The target is a putative chorismate mutase from Alloscardovia.

Target sequence: MNAENSADNTEISSASLGADAPDTVIEATREIEHLRENIDEIDDEIVRLLARRFRITEKVGQLKAAAGFAALDAAREERQLTRMSGLAVDCGLSPTIAHAYRDFVVTASKKRHEDIAAGR

Starting minibinder sequence: SEQLPFDFDRLKDLPPDDRRTLEDLYEVLVRRVENEDLSDKQIAELKDFFELLANLFIRANERAQRKKKQ

Predicted complex (target, then binder):
């Protein structure tokens, strides 16, 4: 019988441990903190890559506007989605998540194009 | 939406352009859930993805605010 299962809102942190915490709890807490640091590093890289991507798509949008090209290219968007879905399968990422990522970058690019058109 | 619950008060301190981008994405994802025959697993994946992006924006904004105070 399991008597220990309950929801626990306590933050998992070395700072919240008493000096008498059992060794297994100390080790688990340290491991969780290490994993969180690795996740934070990955997230920082994602943010930097997104920023670089948005600067490039902003340049593309500006060139399209200057040349009189349509802002939206449906054929390219379809090819991009197909490519991303295939890559997701190869990398073990859900194609649903890859599609959502494509929706995100398209939405953000559309917002920046609208800002460029309005002189913002 | 009830299938993609999110507390938008978490975004209130973001720059307005970032907040609007996330809000627009949320609406796109809601429309996908409403118009496509997505499984419960797929809907959960959309929710997880939106949470990931929201957290990235929130954390980046928090770091930018700390940098300004230094």
């Amino acid at each position: 019988m399991n008597a220990e299962n309950s929801a626990d809102n306590t933050e998992i942190s070395s700072a919240s441990l008493g000096a008498d915490a059992p060794d297994t709890v100390i080790e688990a807490t340290r491991e969780i903190e290490h994993l969180r640091e690795n996740i934070d590093e990955i997230d920082d890289e994602i943010v930097r890559l997104l920023a670089r991507r948005f600067r490039i798509t902003e340049k593309v949008g500006q060139l399209k506007a200057a040349a009189g090209f349509a802002a939206l290219d449906a054929a390219r968007e379809e090819r991009q989605l197909t490519r991303m879905s295939g890559l997701a399968v190869d990398c073990g990422l859900s194609p649903t998540i890859a599609h959502a990522y494509r929706d995100f970058v398209v939405t953000a690019s559309k917002k920046r194009h609208e800002d460029i058109a309005a002189g913002r | 939406s009830e299938q993609l619950p999110f507390d938008f008060d978490r975004l209130k301190d973001l720059p307005p352009d970032d907040r609007r981008t996330l809000e627009d994405l949320y609406e796109v994802l809601v429309r996908r859930v409403e118009n496509e025959d997505l499984s419960d697993k797929q809907i959960a994946e959309l929710k997880d993805f939106f949470e990931l992006l929201a957290n990235l924006f929130i954390r980046a904004n928090e770091r930018a605010q700390r940098k300004k105070k230094q």

All structures and all changes in binding described here are computed predictions, untested by measurement.

## Design 1: T21L

T21, in the binder's first helix, rests against F104 and A108 of the target. Replacing it with leucine gives a predicted gain over the starting sequence, and this design becomes the reference, the best so far and the basis for the next mutation. L21 meets the same target residues, so the likely benefit is a better match between a larger, wholly nonpolar side chain and a hydrophobic patch.

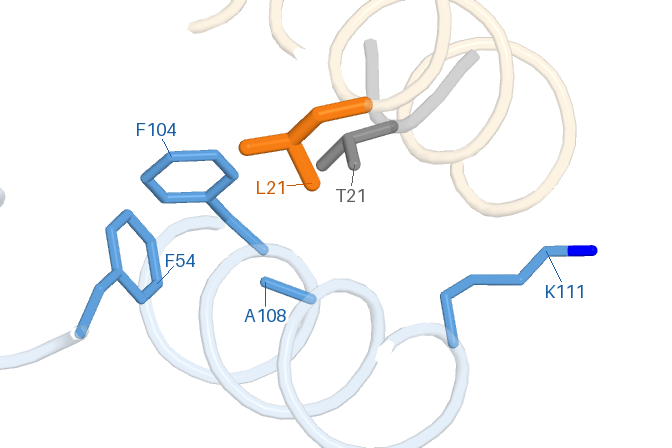
T21L, with the old side chain in gray, the new one in orange, and target residues F54, F104, A108 and K111 in blue. In every panel, a dashed line is a polar contact in that particular model; the text goes by what most predictions agree on, which may be fewer bonds.

## Design 2: R63V

In the starting model, R63 of the binder's second helix forms a salt bridge with target D44. The valine variant comes out behind in the prediction and is set aside. V63 has no stable partner, and binder L56 loses its contacts with target D43 and V47, among other shifts. The arginine may help hold this end of the helix against an acidic surface.

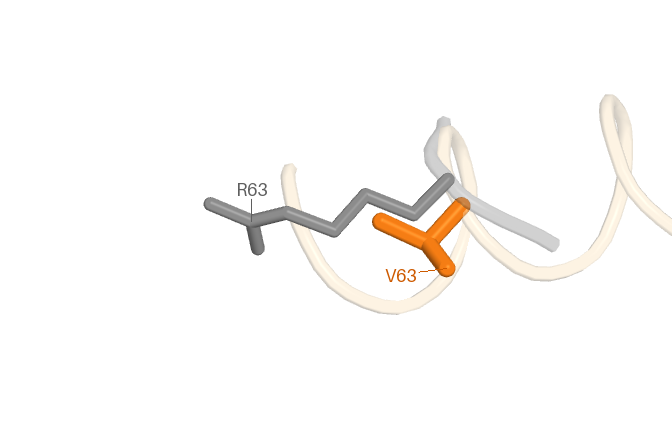
R63V, with the previous binder superimposed on the new pose and no target residue near enough to draw.

## Design 3: V28M

Binder V28, in the first helix, lies against target D103. With methionine here the modelled interface deteriorates, and valine stays. M28 still touches D103, but binder L56 parts from target V47, and a salt bridge between binder R59 and target D40 disappears. The longer side chain may alter how the whole binder sits.

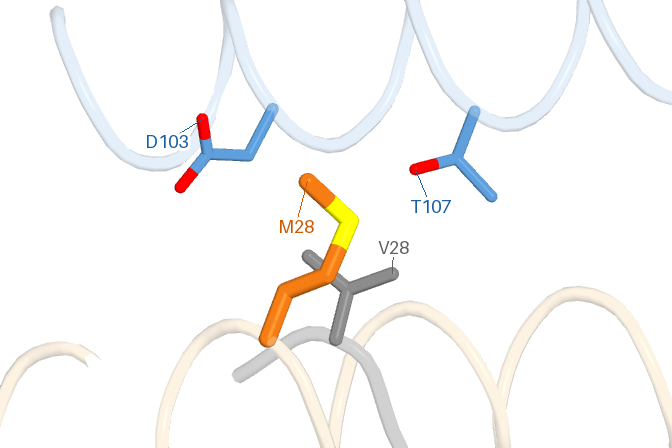
V28M beside target D103 and T107.

## Design 4: R20E

Binder R20 has no persistent target contact in the reference, although the starting model places it close to the like charge of target K111. Reversing its charge with glutamate improves the modelled interface, and the reference now carries T21L+R20E. E20 forms a salt bridge with K111, which suggests that a possible repulsion has become an attraction.

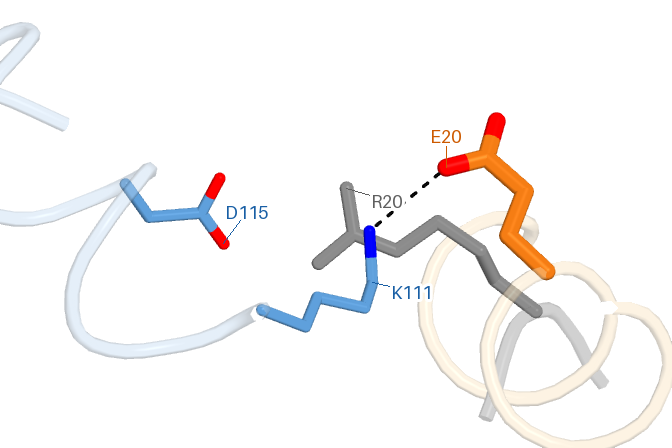
R20E with target K111 and D115.

## Design 5: R59N

R59, in the binder's second helix, makes salt bridges with target D40 and D44. Asparagine leaves the prediction essentially unchanged and is not adopted. The short, neutral N59 keeps no regular contact with the target. These salt bridges may therefore contribute little net energy, as is common for charge pairs that compete with water.

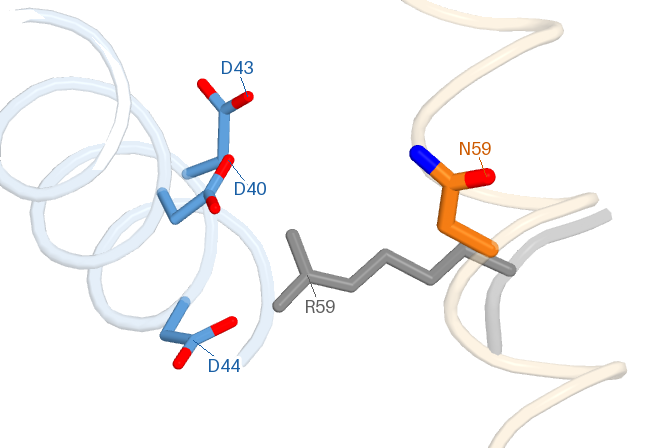
R59N near target D40, D43 and D44.

## Design 6: L22F

L22 belongs to the binder's first helix and makes no lasting contact with the target. The phenylalanine variant comes out ahead in the prediction, making T21L+R20E+L22F the reference. F22 has no consistent target partner either, so the contacts do not explain the result. Better packing within the binder is one possibility.

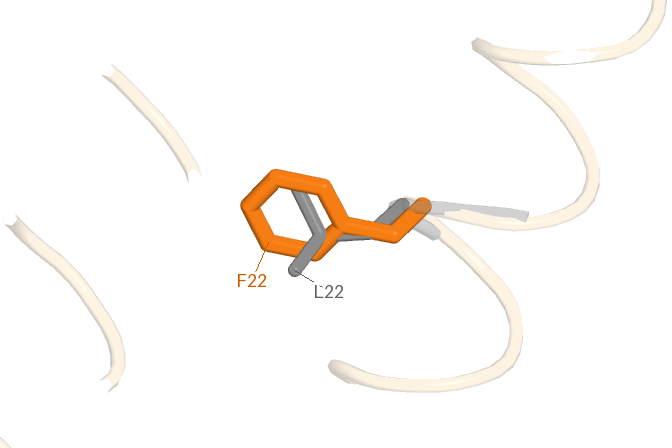
L22F, with no target residue close enough to be shown.

## Design 7: F49Y

From the second helix, binder F49 sits against target A100, Y101 and F104. Mutation to tyrosine brings a large predicted loss, and phenylalanine is retained. The binder can no longer be placed reliably, so no new contacts can be assigned. Tyrosine adds only a hydroxyl group, which probably finds neither room nor a hydrogen-bonding partner in this largely nonpolar site.

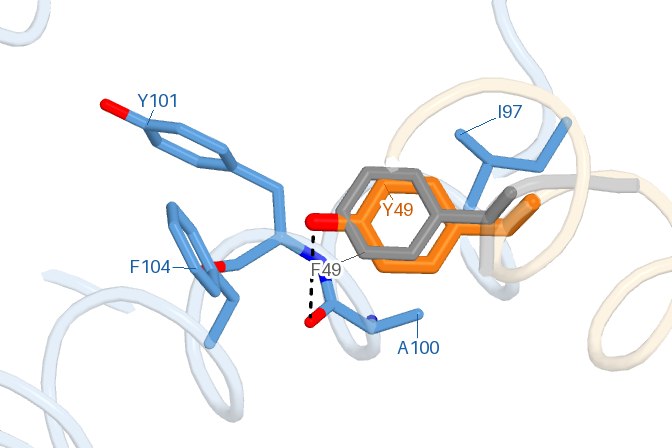
F49Y among target I97, A100, Y101 and F104.

## Design 8: R32M

Binder R32, in the first helix, lies along target H99, hydrogen-bonds to it and forms a salt bridge with target D103. With methionine in its place, the design falls far behind in the prediction and is discarded. Its position on the target is uncertain. Methionine offers a long, flexible chain without the charge or hydrogen-bond donors, which points to arginine's polar head as the important feature.

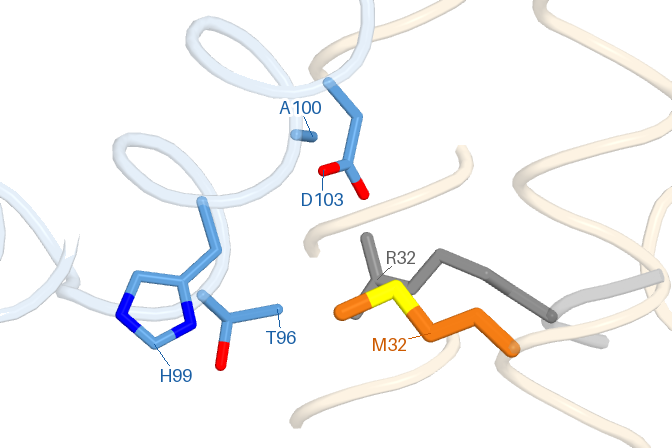
R32M with target T96, H99, A100 and D103.

## Design 9: Q3L

Q3 lies in a loop near the binder's N terminus and has no regular partner on the target. Leucine produces neither a predicted gain nor a loss, so the reference stands. L3 likewise stays out of the interface, which presumably explains why its polarity matters little.

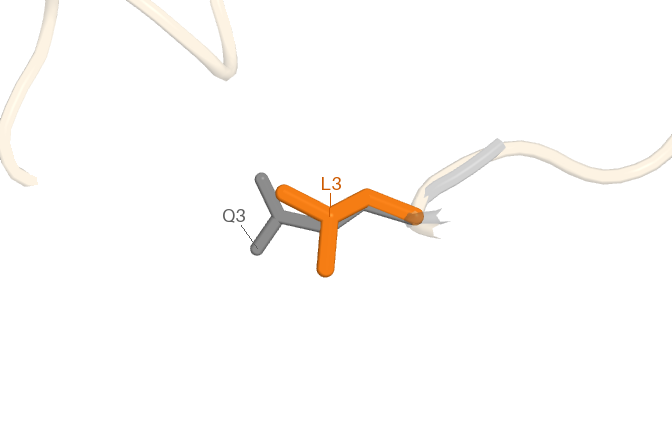
Q3L, with no target residue within drawing distance.

## Design 10: L53V

Binder L53 contacts target F104 from the second helix. Shortening it to valine leads to a predicted loss, and leucine is kept. V53 still reaches F104, and binder F22 now touches that ring as well. The smaller side chain may fill the space less well, and valine's branching near the backbone is also less suited to a helix.

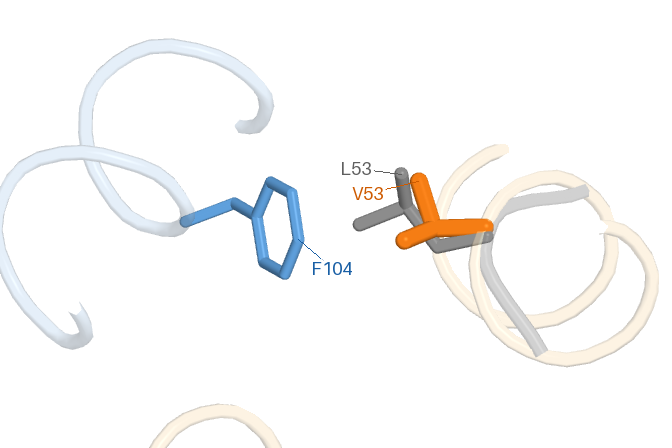
L53V next to target F104.

## Design 11: L21F

In the reference, binder L21 nestles against target F104, T107 and A108. When it becomes phenylalanine, the modelled interface deteriorates sharply, and the mutation is dropped. No dependable binding arrangement emerges. Since leucine outperforms both threonine and phenylalanine, the site seems to reward a nonpolar side chain of moderate size and to lack room for a rigid ring.

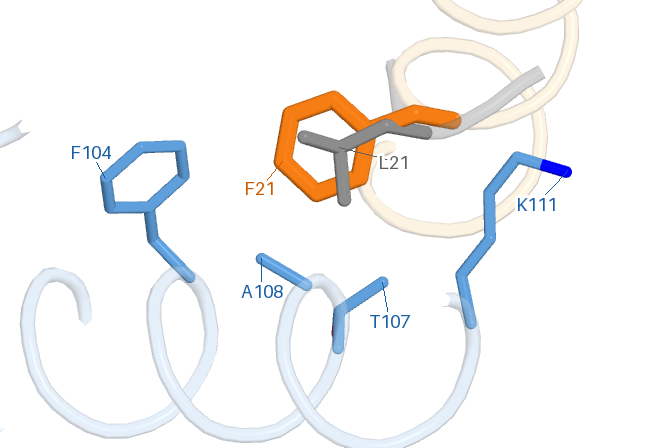
L21F with target F104, T107, A108 and K111.

## Design 12: E45F

E45, in the binder's second helix, hydrogen-bonds to S94 in a target loop and leans on target T96 and I97. Phenylalanine here causes a large predicted loss and is not carried forward. F45 touches the same residues, but the hydrogen bond is gone. Nonpolar contact apparently cannot replace the polar interaction with the serine, though the ring's bulk may also contribute.

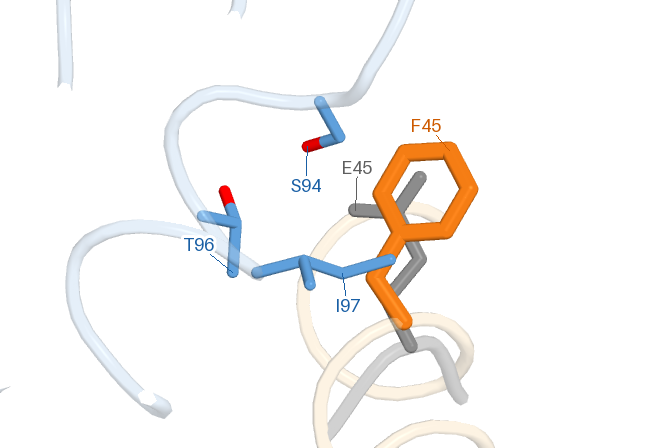
E45F beside target S94, T96 and I97.

## Design 13: L56F

Further along the second helix, binder L56 meets target D43 and V47. The phenylalanine variant comes out far behind in the prediction, leaving the reference as it is. The resulting complex is too uncertain for its contacts to be read. Both side chains are hydrophobic, so size or shape is the likelier cause, with the ring perhaps crowding the target helix.

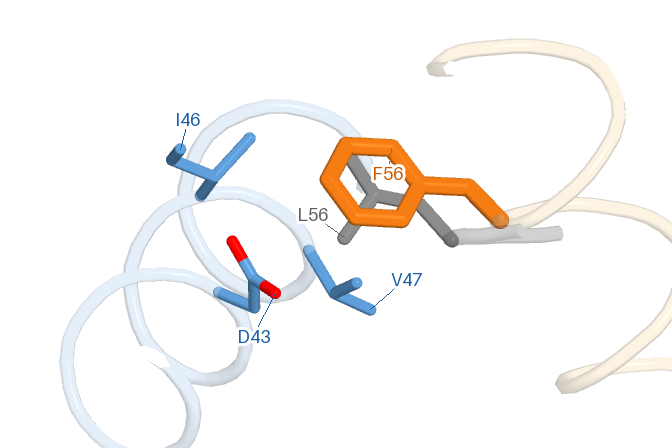
L56F near target D43, I46 and V47.

## Design 14: L29R

L29, in the binder's first helix, only grazes target A100 and D103. On mutation to arginine the modelled interface deteriorates severely, and leucine remains. The prediction yields no trustworthy placement of the binder. Despite the nearby acid, a long charged side chain may be hard to bury here, or may disturb packing between the binder's own helices.

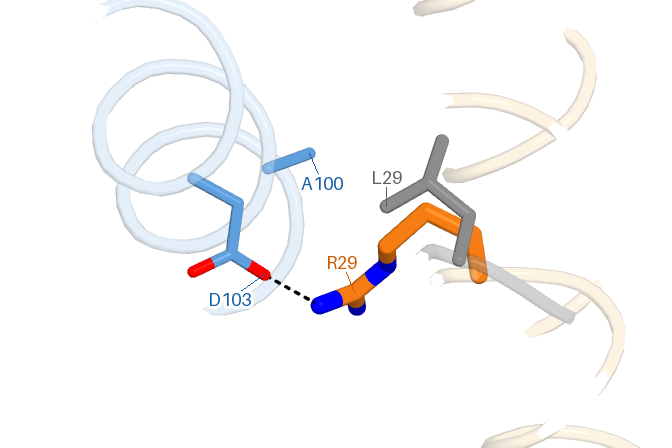
L29R with target A100 and D103.

## Design 15: L46Y

Binder L46, in the second helix, touches target T96. The tyrosine variant comes out about level with the reference in the prediction and is not retained. Y46 keeps the T96 contact while its surroundings rearrange: binder R32 leaves target H99 to lie against D103, binder E45 replaces Q42 in hydrogen-bonding to T96, and binder F49 reaches target I97. These changes may roughly cancel.

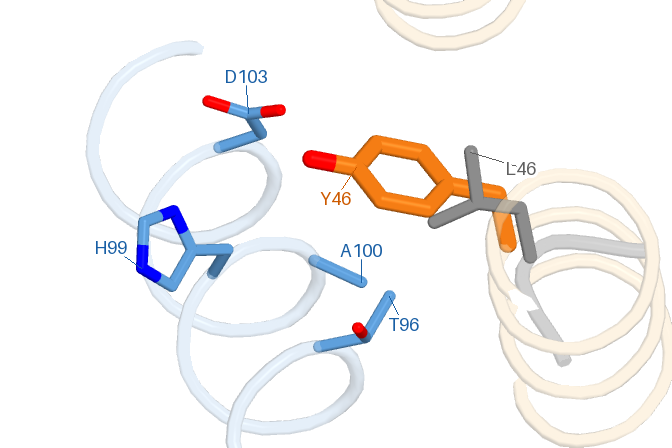
L46Y with target T96, H99, A100 and D103.

## Design 16: Y26H

Y26, in the binder's first helix, has no sustained contact with the target. Histidine makes no appreciable difference to predicted binding, and the reference keeps tyrosine. H26 does not engage the target either, consistent with a position that has little part in recognition.

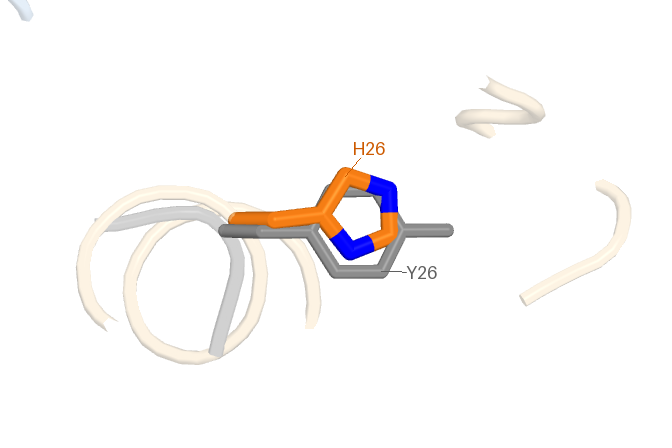
Y26H, with no target residue near enough to appear.

## Design 17: V28H

Binder V28, which abuts target D103, is now changed to histidine. The result is a predicted loss, so valine again stays. H28 preserves the contact and adds a hydrogen bond to D103, while binder Q42 loses its hydrogen bond to target T96. As with methionine, a larger residue here is accompanied by losses elsewhere, suggesting that a compact side chain lets the binder seat better.

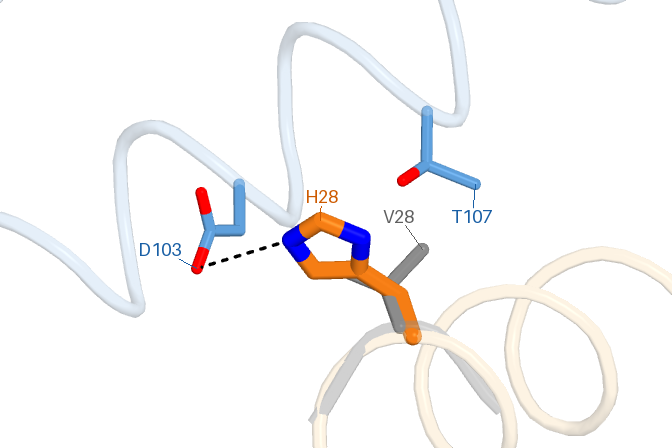
V28H beside target D103 and T107.

## Design 18: R59Y

Tyrosine takes the place of binder R59, the salt-bridge partner of target D40 and D44. This design comes out behind in the prediction and is set aside. Y59 offers only a hydrogen bond to D44. Lost charge alone is an unlikely explanation, because asparagine also removes it at no evident cost. The bulky ring may instead fit poorly against this acidic patch.

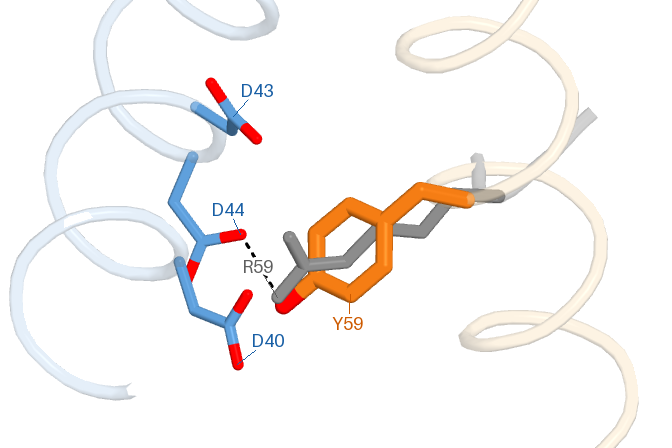
R59Y near target D40, D43 and D44.

## Design 19: D24H

D24, in the binder's first helix, makes marginal contact with target T107 and K111. With histidine the modelled interface deteriorates, and aspartate is kept. H24 brushes the same residues just as lightly, so the contacts offer no clear explanation. Removing a negative charge near K111 could play a part.

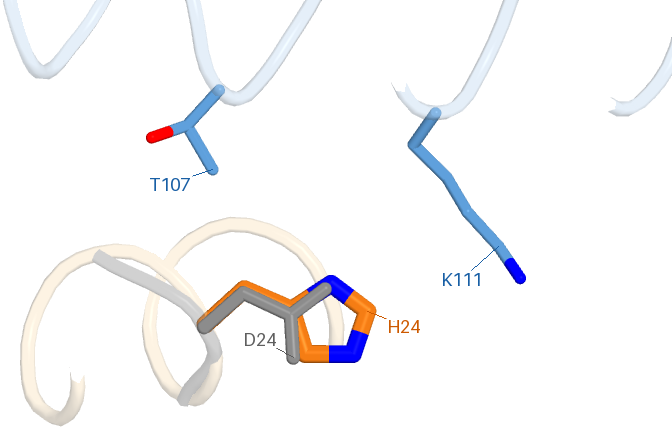
D24H with target T107 and K111.

## The resulting design and the target's preferences

The best design of the series carries T21L+R20E+L22F. It shows a large predicted gain over the start, and its interface is modelled with confidence.

Final sequence: SEQLPFDFDRLKDLPPDDRELFEDLYEVLVRRVENEDLSDKQIAELKDFFELLANLFIRANERAQRKKKQ

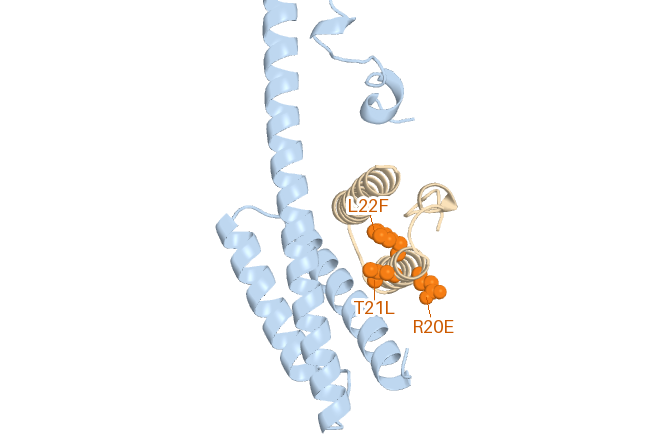
The whole final complex, with the target in pale blue, the binder in pale orange and the side chains that differ from the start as orange spheres.

The predictions favor a hydrophobic core around target F104, formed by binder L21, L25, F49, L53 and F57, with L56 extending the interface to target V47. Fit appears to matter as much as hydrophobicity. Among the residues compared, leucine is preferred at binder positions 21, 53 and 56, phenylalanine at 49 and compact valine at 28. The roles of L25 and F57 rest on modelled contacts alone, while F22 is favored without a stable target contact.

Around this core, the predictions favor complementary polar groups on the binder: glutamate at 20 facing target K111, arginine at 32 for target H99 and D103, and glutamate at 45 for target S94. Binder D24 and R63 are also better retained. There is some latitude at binder positions 3, 26 and 46, and position 59 accepts arginine or asparagine.

The changes to avoid, according to the models, are aromatic rings at binder positions 21, 45, 56 and 59, an added hydroxyl at 49, extra bulk at 28, a shorter side chain at 53, arginine in place of L29, and removal of the charged head of R32.